Engineer: Our target is a THIF-type NAD/FAD binding fold domain-containing protein from Petrosaviidae, possibly just one domain of it.

Target sequence: MGGGGGAEEELTAQETALYDRQIRVWGVDAQKRLSKAHVLVCGMNGTTTEFCKNIVLAGVGSLSLMDDHLVTEDDLNANFLIPHDESIYGGRSRAEVCCESLKDFNPMVRVAVEKGEPSLVFFIGLGVRIRST

Starting minibinder, 72 residues: SSESFEDFKIILIAALDNSYEAGLPEELEEIFEEGEDSPEPLYEKLEELADRLPERQAKIMRAMMRQFFASQ

Backbone model:
Amino acid sequence: MGGGGGAEEELTAQETALYDRQIRVWGVDAQKRLSKAHVLVCGMNGTTTEFCKNIVLAGVGSLSLMDDHLVTEDDLNANFLIPHDESIYGGRSRAEVCCESLKDFNPMVRVAVEKGEPSLVFFIGLGVRIRST
Amino acid sequence: SSESFEDFKIILIAALDNSYEAGLPEELEEIFEEGEDSPEPLYEKLEELADRLPERQAKIMRAMMRQFFASQ
């Protein structure tokens, strides 16, 4: 028991159970690597929303969304993450609404809105700053 | 670097998870491993795979490839 829970973590029993099917496909080492990945998505459209859903369901470490455009009626047909309920989307950015929807898919994944520089759609890496002010 | 390619591979497989049919993860692994023994660029091999995927998955894959290889 001593000294065990350091920075170099194994998958928890909960993670192992949740991702059992995909672990059997690609292995526990791949799942551990995915769980440490930090991904930034800039721009919420049909393709990026499906990308976000898939990696959240797969257990990516964290996902940041950058899109400060307010939701419009045109977005309702183009973005399946946006509920067709104005009381939910009204006056909110695409990133804000999509973030809430994505949290429902897998509560274990950290999903957050990013207000920084929108220069990169995919950022793959651990602990690397996307930009500095 | 080799670390960024490993991350790209894992994220790509995860992004296409709903299409795990006919050994897609194994095919991707093979493509990445063959890069050392084949004169064909990795990008072209991945494009050939994307051409065989359903439209929704191909769009995701191509978007990821464009962003990743543009940054290399």

Where does the binder sit?

Analyst: On a largely helical site, where the target's hydrophobic Trp26, Leu34 and Phe51 are flanked by its charged Arg33 and Glu50. The binder approaches mainly with helices 1 and 4. However plausible, all structures and binding effects here are computed, not measured.

Engineer: What does F8Y+A14S+Y20Q+Q67L do?

Analyst: Binder Ala14 rests against target Trp26 and Leu34, and Tyr20 against target Val25 and Trp26, while Phe8 and Gln67 have no lasting partners. The candidate is predicted to bind worse, so the starting design remains the parent sequence. Ser14 keeps its neighbors and Leu67 reaches target Ile124, but Gln20 disengages. A hydroxyl in hydrophobic surroundings or the lost aromatic contact could be responsible.

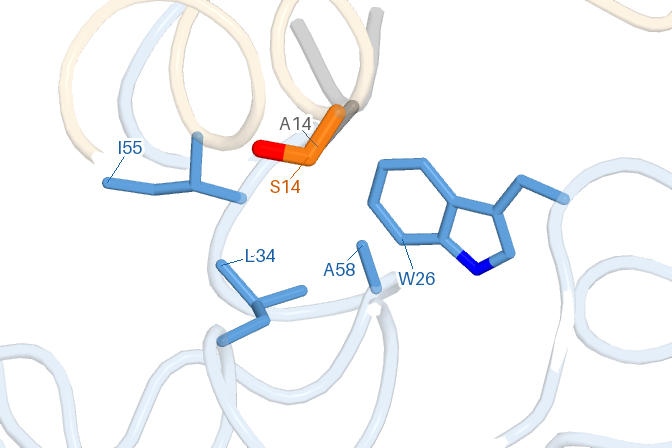
A14S beside target Trp26 and Leu34, with the old side chain gray, the new one orange and target residues blue. Throughout, dashed lines are the polar contacts of just the one model drawn; the description keeps to bonds found in a majority of the models.

Engineer: And R56M+A63M?

Analyst: On binder helix 4, Arg56 forms a salt bridge with target Glu50 but lies near the target's positive Lys53, and Ala63 grazes target Thr47. The pair is predicted to improve binding and is carried forward. Met56 lies against target Glu50, while Met63 spans target Thr47, Thr48, Phe51 and Ile130. Fuller packing, relief of charge repulsion or both may explain the gain.

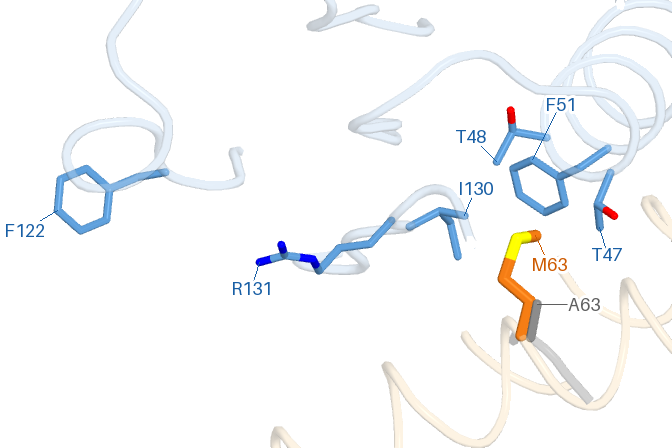
A63M with target Thr47, Thr48, Phe51 and Ile130.

Engineer: How does E6L+I13V+A14V+M63Q fare?

Analyst: Binder Glu6, Ile13 and Ala14 meet target Arg33, Trp26 and Leu34 respectively, and Met63 covers the patch just described. This candidate is far inferior by the score. The binder shifts, Val14 adds target Trp26, Ile55 and Ala58, and Gln63 leaves its patch for target Leu126. Losing methionine's hydrophobic packing may outweigh the added contacts.

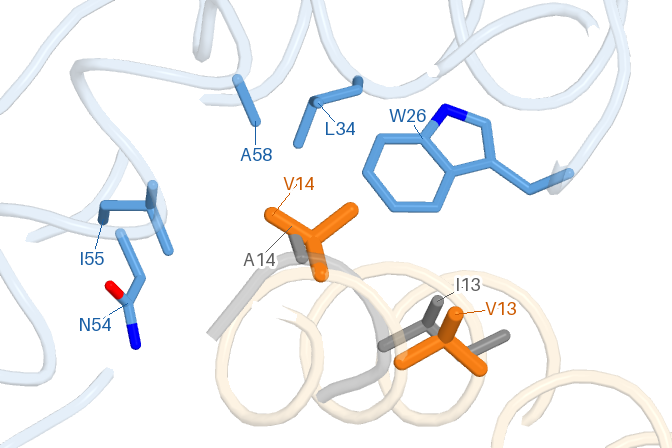
A14V and I13V with target Trp26, Leu34, Ile55 and Ala58.

Engineer: What about S2N+Q67S?

Analyst: Binder Ser2 has no stable contact, and Gln67 leans on Arg129 in a target strand. Predicted binding is essentially unchanged, and the parent sequence stays. The shorter Ser67 only brushes that arginine, and binder Glu3 loses a salt bridge to target Arg33, suggesting that neither interaction is decisive.

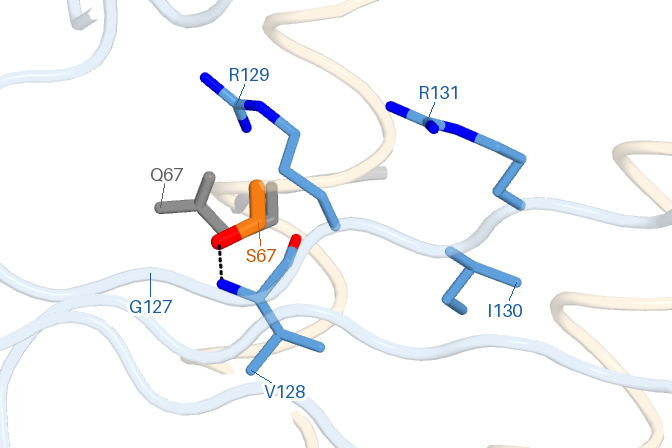
Q67S near target Val128, Arg129 and Ile130.

Engineer: And S2N+N18A+A22P+Q67S?

Analyst: This adds mutations at binder Asn18 and Ala22, loop residues with no steady hold on the target. The candidate is predicted to bind better and becomes the parent sequence. Ser67 now hydrogen-bonds to the backbone of target Arg129 and touches Ile130 beside it. Binder Ile11 gains target Ala37 and Val128, and binder Ser19 makes a backbone hydrogen bond to target Arg21. Since S2N+Q67S alone is neutral, the loop pair appears to make the difference. Neither Ala18 nor Pro22 engages the target, so they may act by shaping the loop.

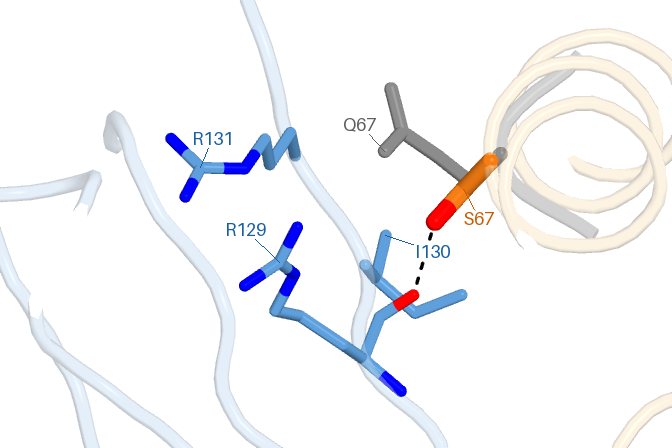
Q67S with target Arg129, Ile130 and Arg131.

Engineer: What happens with I10L+K59W?

Analyst: Binder Ile10 nestles against target Ala30, Arg33 and Leu34, while Lys59 skims target Thr47. These mutations are predicted to impair binding. Trp59 gains nothing, binder Leu10 and Ala14 both lose target Leu34, and Ile11 loses its two new partners. Leucine's different branching may seat helix 1 less snugly.

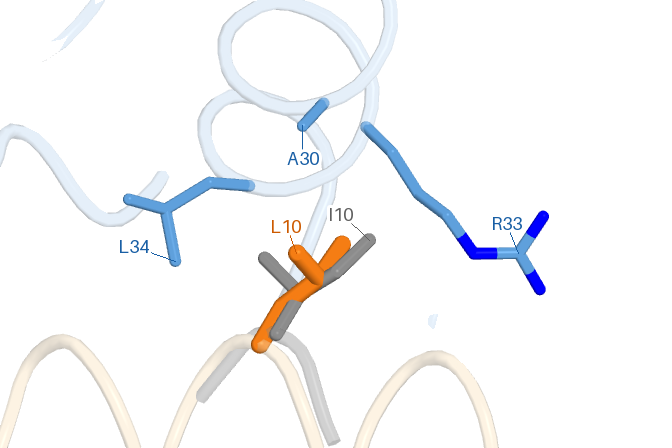
I10L with target Ala30, Arg33 and Leu34.

Engineer: And F8V+L16V?

Analyst: Both binder residues are peripheral, Phe8 just reaching target Val128 and Leu16 target Asn54. By the score, the candidate is inferior. Neither valine holds a contact, and binder Ile11 and Ala14 lose target Ala37 and Leu34 respectively. Valine is a poor helix former, so two of them might unsettle helix 1.

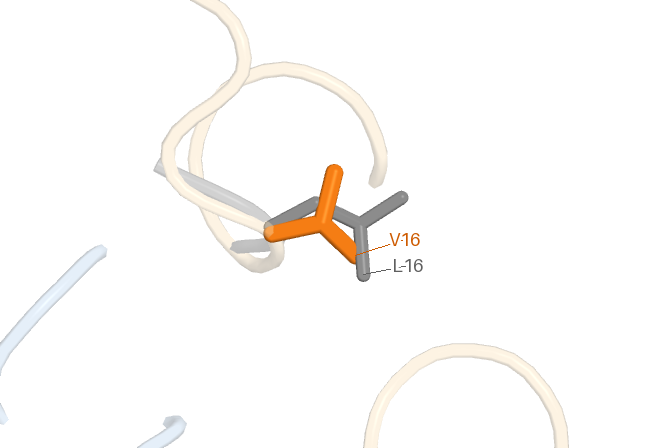
L16V, with no target residue close enough to be drawn.

Engineer: What comes of D7E+A14S+A15P+K59Q?

Analyst: Binder Asp7 forms a salt bridge with target Arg33, and Ala15 touches target Phe51 while its backbone hydrogen-bonds to target Asn54. Ala14 meets target Leu34, and Lys59 grazes target Thr47. Binding is predicted to be far worse, and the binder cannot be placed reliably. Proline, which lacks the amide hydrogen a helix uses, is a plausible culprit, but no contacts are available to confirm that.

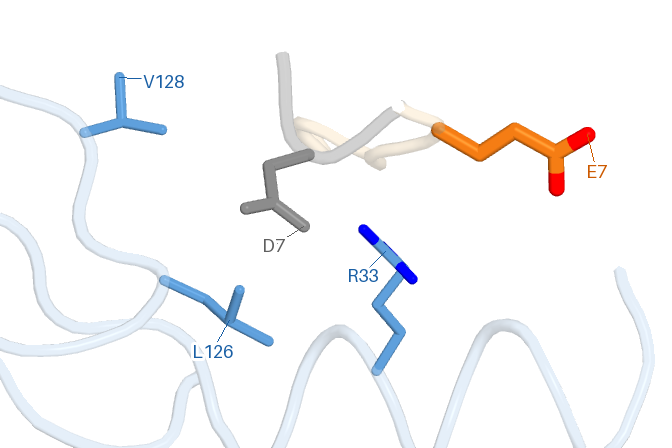
D7E near target Arg33, with the candidate laid onto the parent sequence's pose.

Engineer: How about E3Y+D7E+D17N+S19T?

Analyst: Binder Glu3 and Asp7 both engage target Arg33. In the loop, Asp17 brushes target Asn54, and Ser19 meets target Arg21, Gln22 and Val25. The candidate is about level by the score and is not kept. Thr19 adds target Trp26, but the grip on target Arg33 loosens, and helix 4 loses contacts with target Arg129 and Ile130. Gains and losses may cancel.

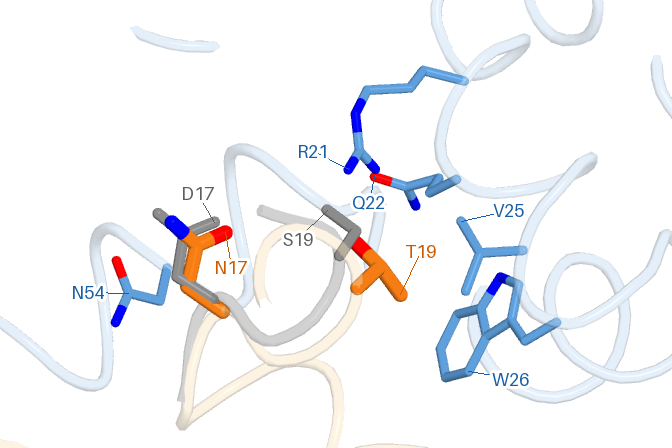
S19T and D17N with target Arg21, Gln22, Val25, Trp26 and Asn54.

Engineer: And E6Q+I11A+A14S+M56K?

Analyst: Binder Ile11 sits among target Ala37, Phe51 and Val128, while Glu6, Ala14 and Met56 touch target Arg33, Leu34 and Glu50 respectively. The combination is predicted to impair binding severely. Ala11 loses all of isoleucine's contacts, Ser14 trades target Leu34 for Trp26, and Gln6 scarcely reaches its arginine. Lys56 forms a salt bridge with target Glu50, which apparently cannot repay the lost hydrophobic packing.

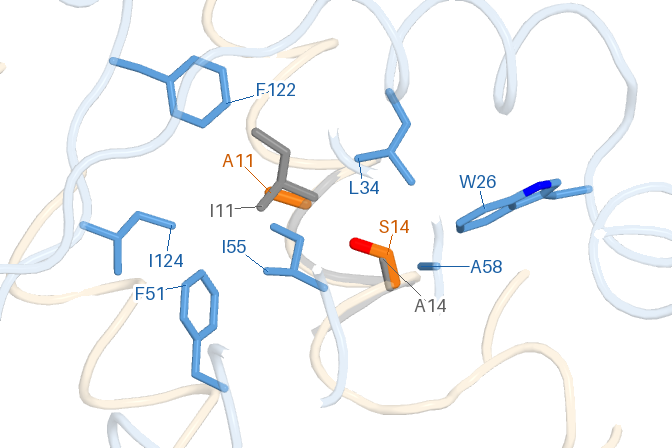
A14S and I11A with target Trp26, Leu34 and Phe51.

Engineer: What does A14Y+S67D do?

Analyst: Binder Ala14 contacts target Leu34, and Ser67 holds the target strand at Arg129 and Ile130. Predicted binding hardly moves, so the parent sequence stands. Tyr14 spreads over target Gln22, Trp26, Ala30, Leu34 and Ala58 and hydrogen-bonds to the backbone of target Gln31, while Asp67 loses its strand hydrogen bond. There seems to be room for a ring at position 14, though losses elsewhere may offset any benefit.

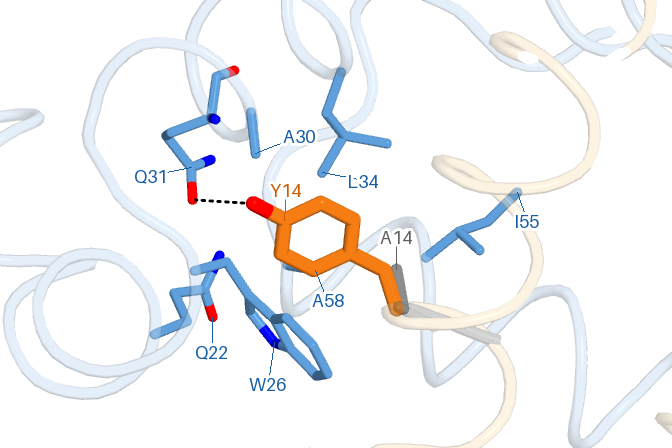
A14Y with target Gln22, Trp26, Ala30, Gln31, Leu34 and Ala58.

Engineer: And D7L+F8Y+A14G+S19T?

Analyst: Binder Asp7 pairs with target Arg33, Phe8 skims target Val128, Ala14 meets target Leu34, and Ser19 bonds to target Arg21. The candidate is predicted to bind about equally well and is set aside. Leu7 finds target Ala37, Ile130 and Ser132, while Tyr8 and Gly14 make only glancing contacts. Thr19 adds target Trp26 and another hydrogen bond to target Arg21. These gains may compensate for the missing salt bridge.

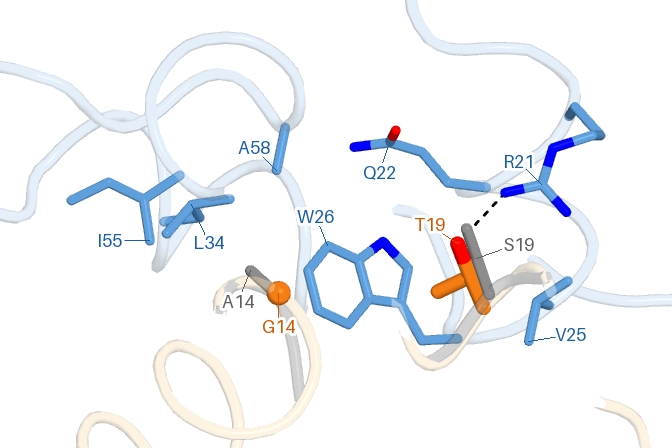
S19T and A14G with target Arg21, Gln22, Val25, Trp26 and Leu34.

Engineer: How does A15D+S19Q compare?

Analyst: Binder Ala15 lies by target Phe51 and Asn54, and Ser19 by target Arg21, Gln22 and Val25. The pair is inferior by the score. Asp15 hydrogen-bonds to target Asn54 but leaves the phenylalanine, and Gln19 detaches. A carboxylate probably suits that aromatic surface poorly, and a new salt bridge from binder Asp17 to target Arg21 seems insufficient compensation.

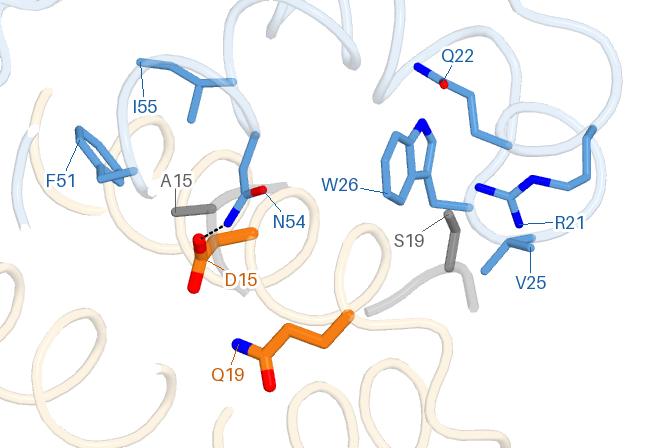
A15D and S19Q with target Arg21, Gln22, Val25, Phe51 and Asn54.

Engineer: What about A14I+Y20D?

Analyst: Binder Ala14 touches target Leu34, and Tyr20 now rests on target Arg21. This candidate is predicted to bind worse. Ile14 adds target Trp26 and Ile55, but Asp20 has no partner, the pose changes, and binder Ile10 and Ile11 shed contacts. As with valine, branching close to the backbone at position 14 may displace the helix in a way tyrosine avoids.

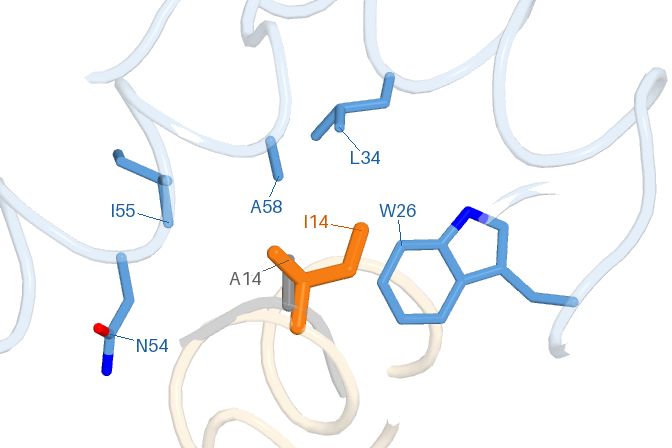
A14I with target Trp26, Leu34 and Ile55.

Engineer: And Y20A+S67W?

Analyst: Binder Tyr20 adjoins target Arg21, and Ser67 target Arg129 and Ile130. The score is roughly unchanged, and neither mutation is kept. Ala20 loses contact, while Trp67 settles on target Leu126 and Val128. The tyrosine thus looks dispensable, at least when tryptophan supplies packing elsewhere.

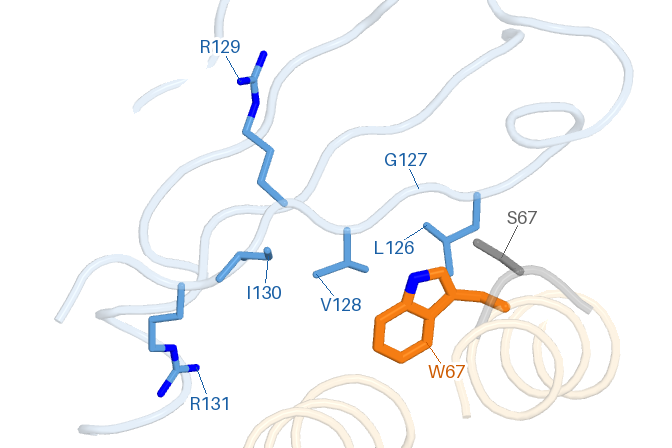
S67W with target Leu126, Val128, Arg129 and Ile130.

Engineer: What follows from A15E+M63F?

Analyst: Binder Ala15 and Met63 both touch target Phe51, and the methionine also reaches target Thr47, Thr48 and Ile130. Together the mutations are predicted to impair binding. Glu15 contacts target Phe51, Asn54 and Ile55, and Phe63 exchanges target Thr47 and Ile130 for Leu126 through Val128. The binder moves and loses packing at its Ile11 and Ala14, so the extra bulk may disturb the overall fit.

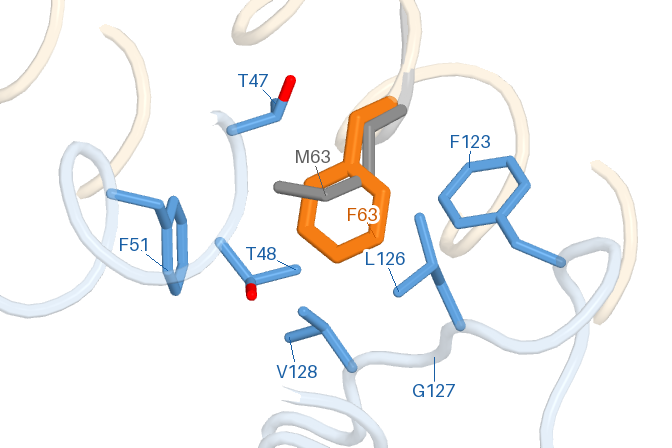
M63F with target Thr48, Phe51, Leu126 and Val128.

Engineer: And D7R+A14G?

Analyst: Binder Asp7 has its salt bridge to target Arg33, and Ala14 its contact with target Leu34. The candidate is far inferior by the score, with no trustworthy placement. Glycine at 14 and loss of the bridge are both tolerated in an earlier combination, so repulsion between the two arginines is a reasonable suspect.

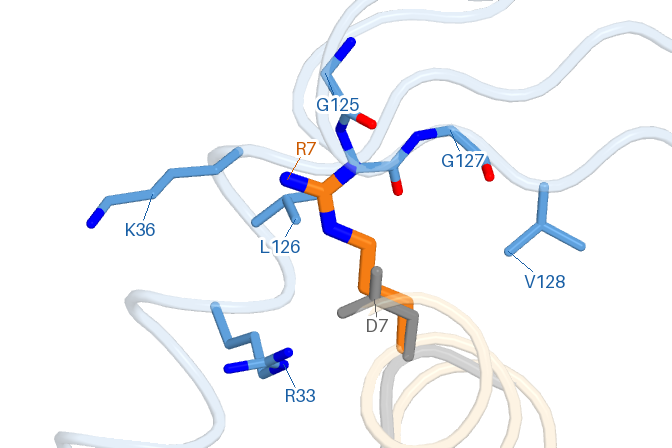
D7R near target Arg33 and Lys36, with the candidate laid onto the parent sequence's pose.

Engineer: How does A15L+M56G fare?

Analyst: Binder Ala15 meets target Phe51 and Asn54, and Met56 lies along target Glu50. The pair is predicted to bind much worse. In a shifted pose, Leu15 keeps the phenylalanine but loses the backbone hydrogen bond, and Gly56 merely grazes target Thr47. Leucine may crowd a tight spot, while glycine removes packing and could loosen helix 4.

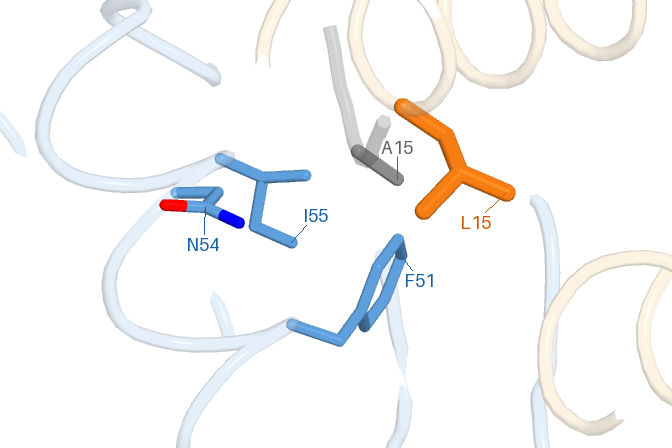
A15L with target Phe51, Asn54 and Ile55.

Engineer: Which design is best overall?

Analyst: The one combining R56M+A63M with S2N+N18A+A22P+Q67S, which is predicted to bind far better than the start.

Its sequence: SNESFEDFKIILIAALDASYEPGLPEELEEIFEEGEDSPEPLYEKLEELADRLPEMQAKIMRMMMRSFFASQ

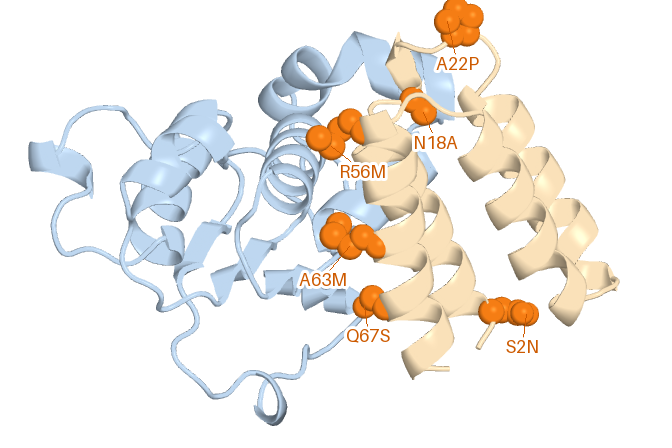
The final complex, with the target pale blue, the binder pale orange and side chains that differ from the start as orange spheres.

Engineer: What does this target want from a binder?

Analyst: The predictions favor hydrophobic packing from two helices, though the mutations come in groups, so individual roles are inferred. On binder helix 1, that means Ile10 and Ala14 against target Leu34, Ile13 against target Trp26, and Ile11 and a small Ala15 against target Phe51. Binder Asp7 complements target Arg33 but appears replaceable.

On helix 4, they favor flexible, uncharged Met56 and Met63, which join binder Ile60 and Met64 in covering target Glu50, Phe51 and Ile130. The binder loop does best with Ala18 and Pro22, apparently indirectly. Its Ser19, like Ser67 on helix 4, supplies a hydrogen bond but tolerates some substitutions.

The predictions argue against a positive charge at binder position 7, valines at 8 and 16, a shortened side chain at 11, and proline, acids or leucine at 15. Candidates that replace Met56 or Met63 also fall behind, as do those with serine, valine or isoleucine at 14. Added contacts seem to help little if they move the helices out of place.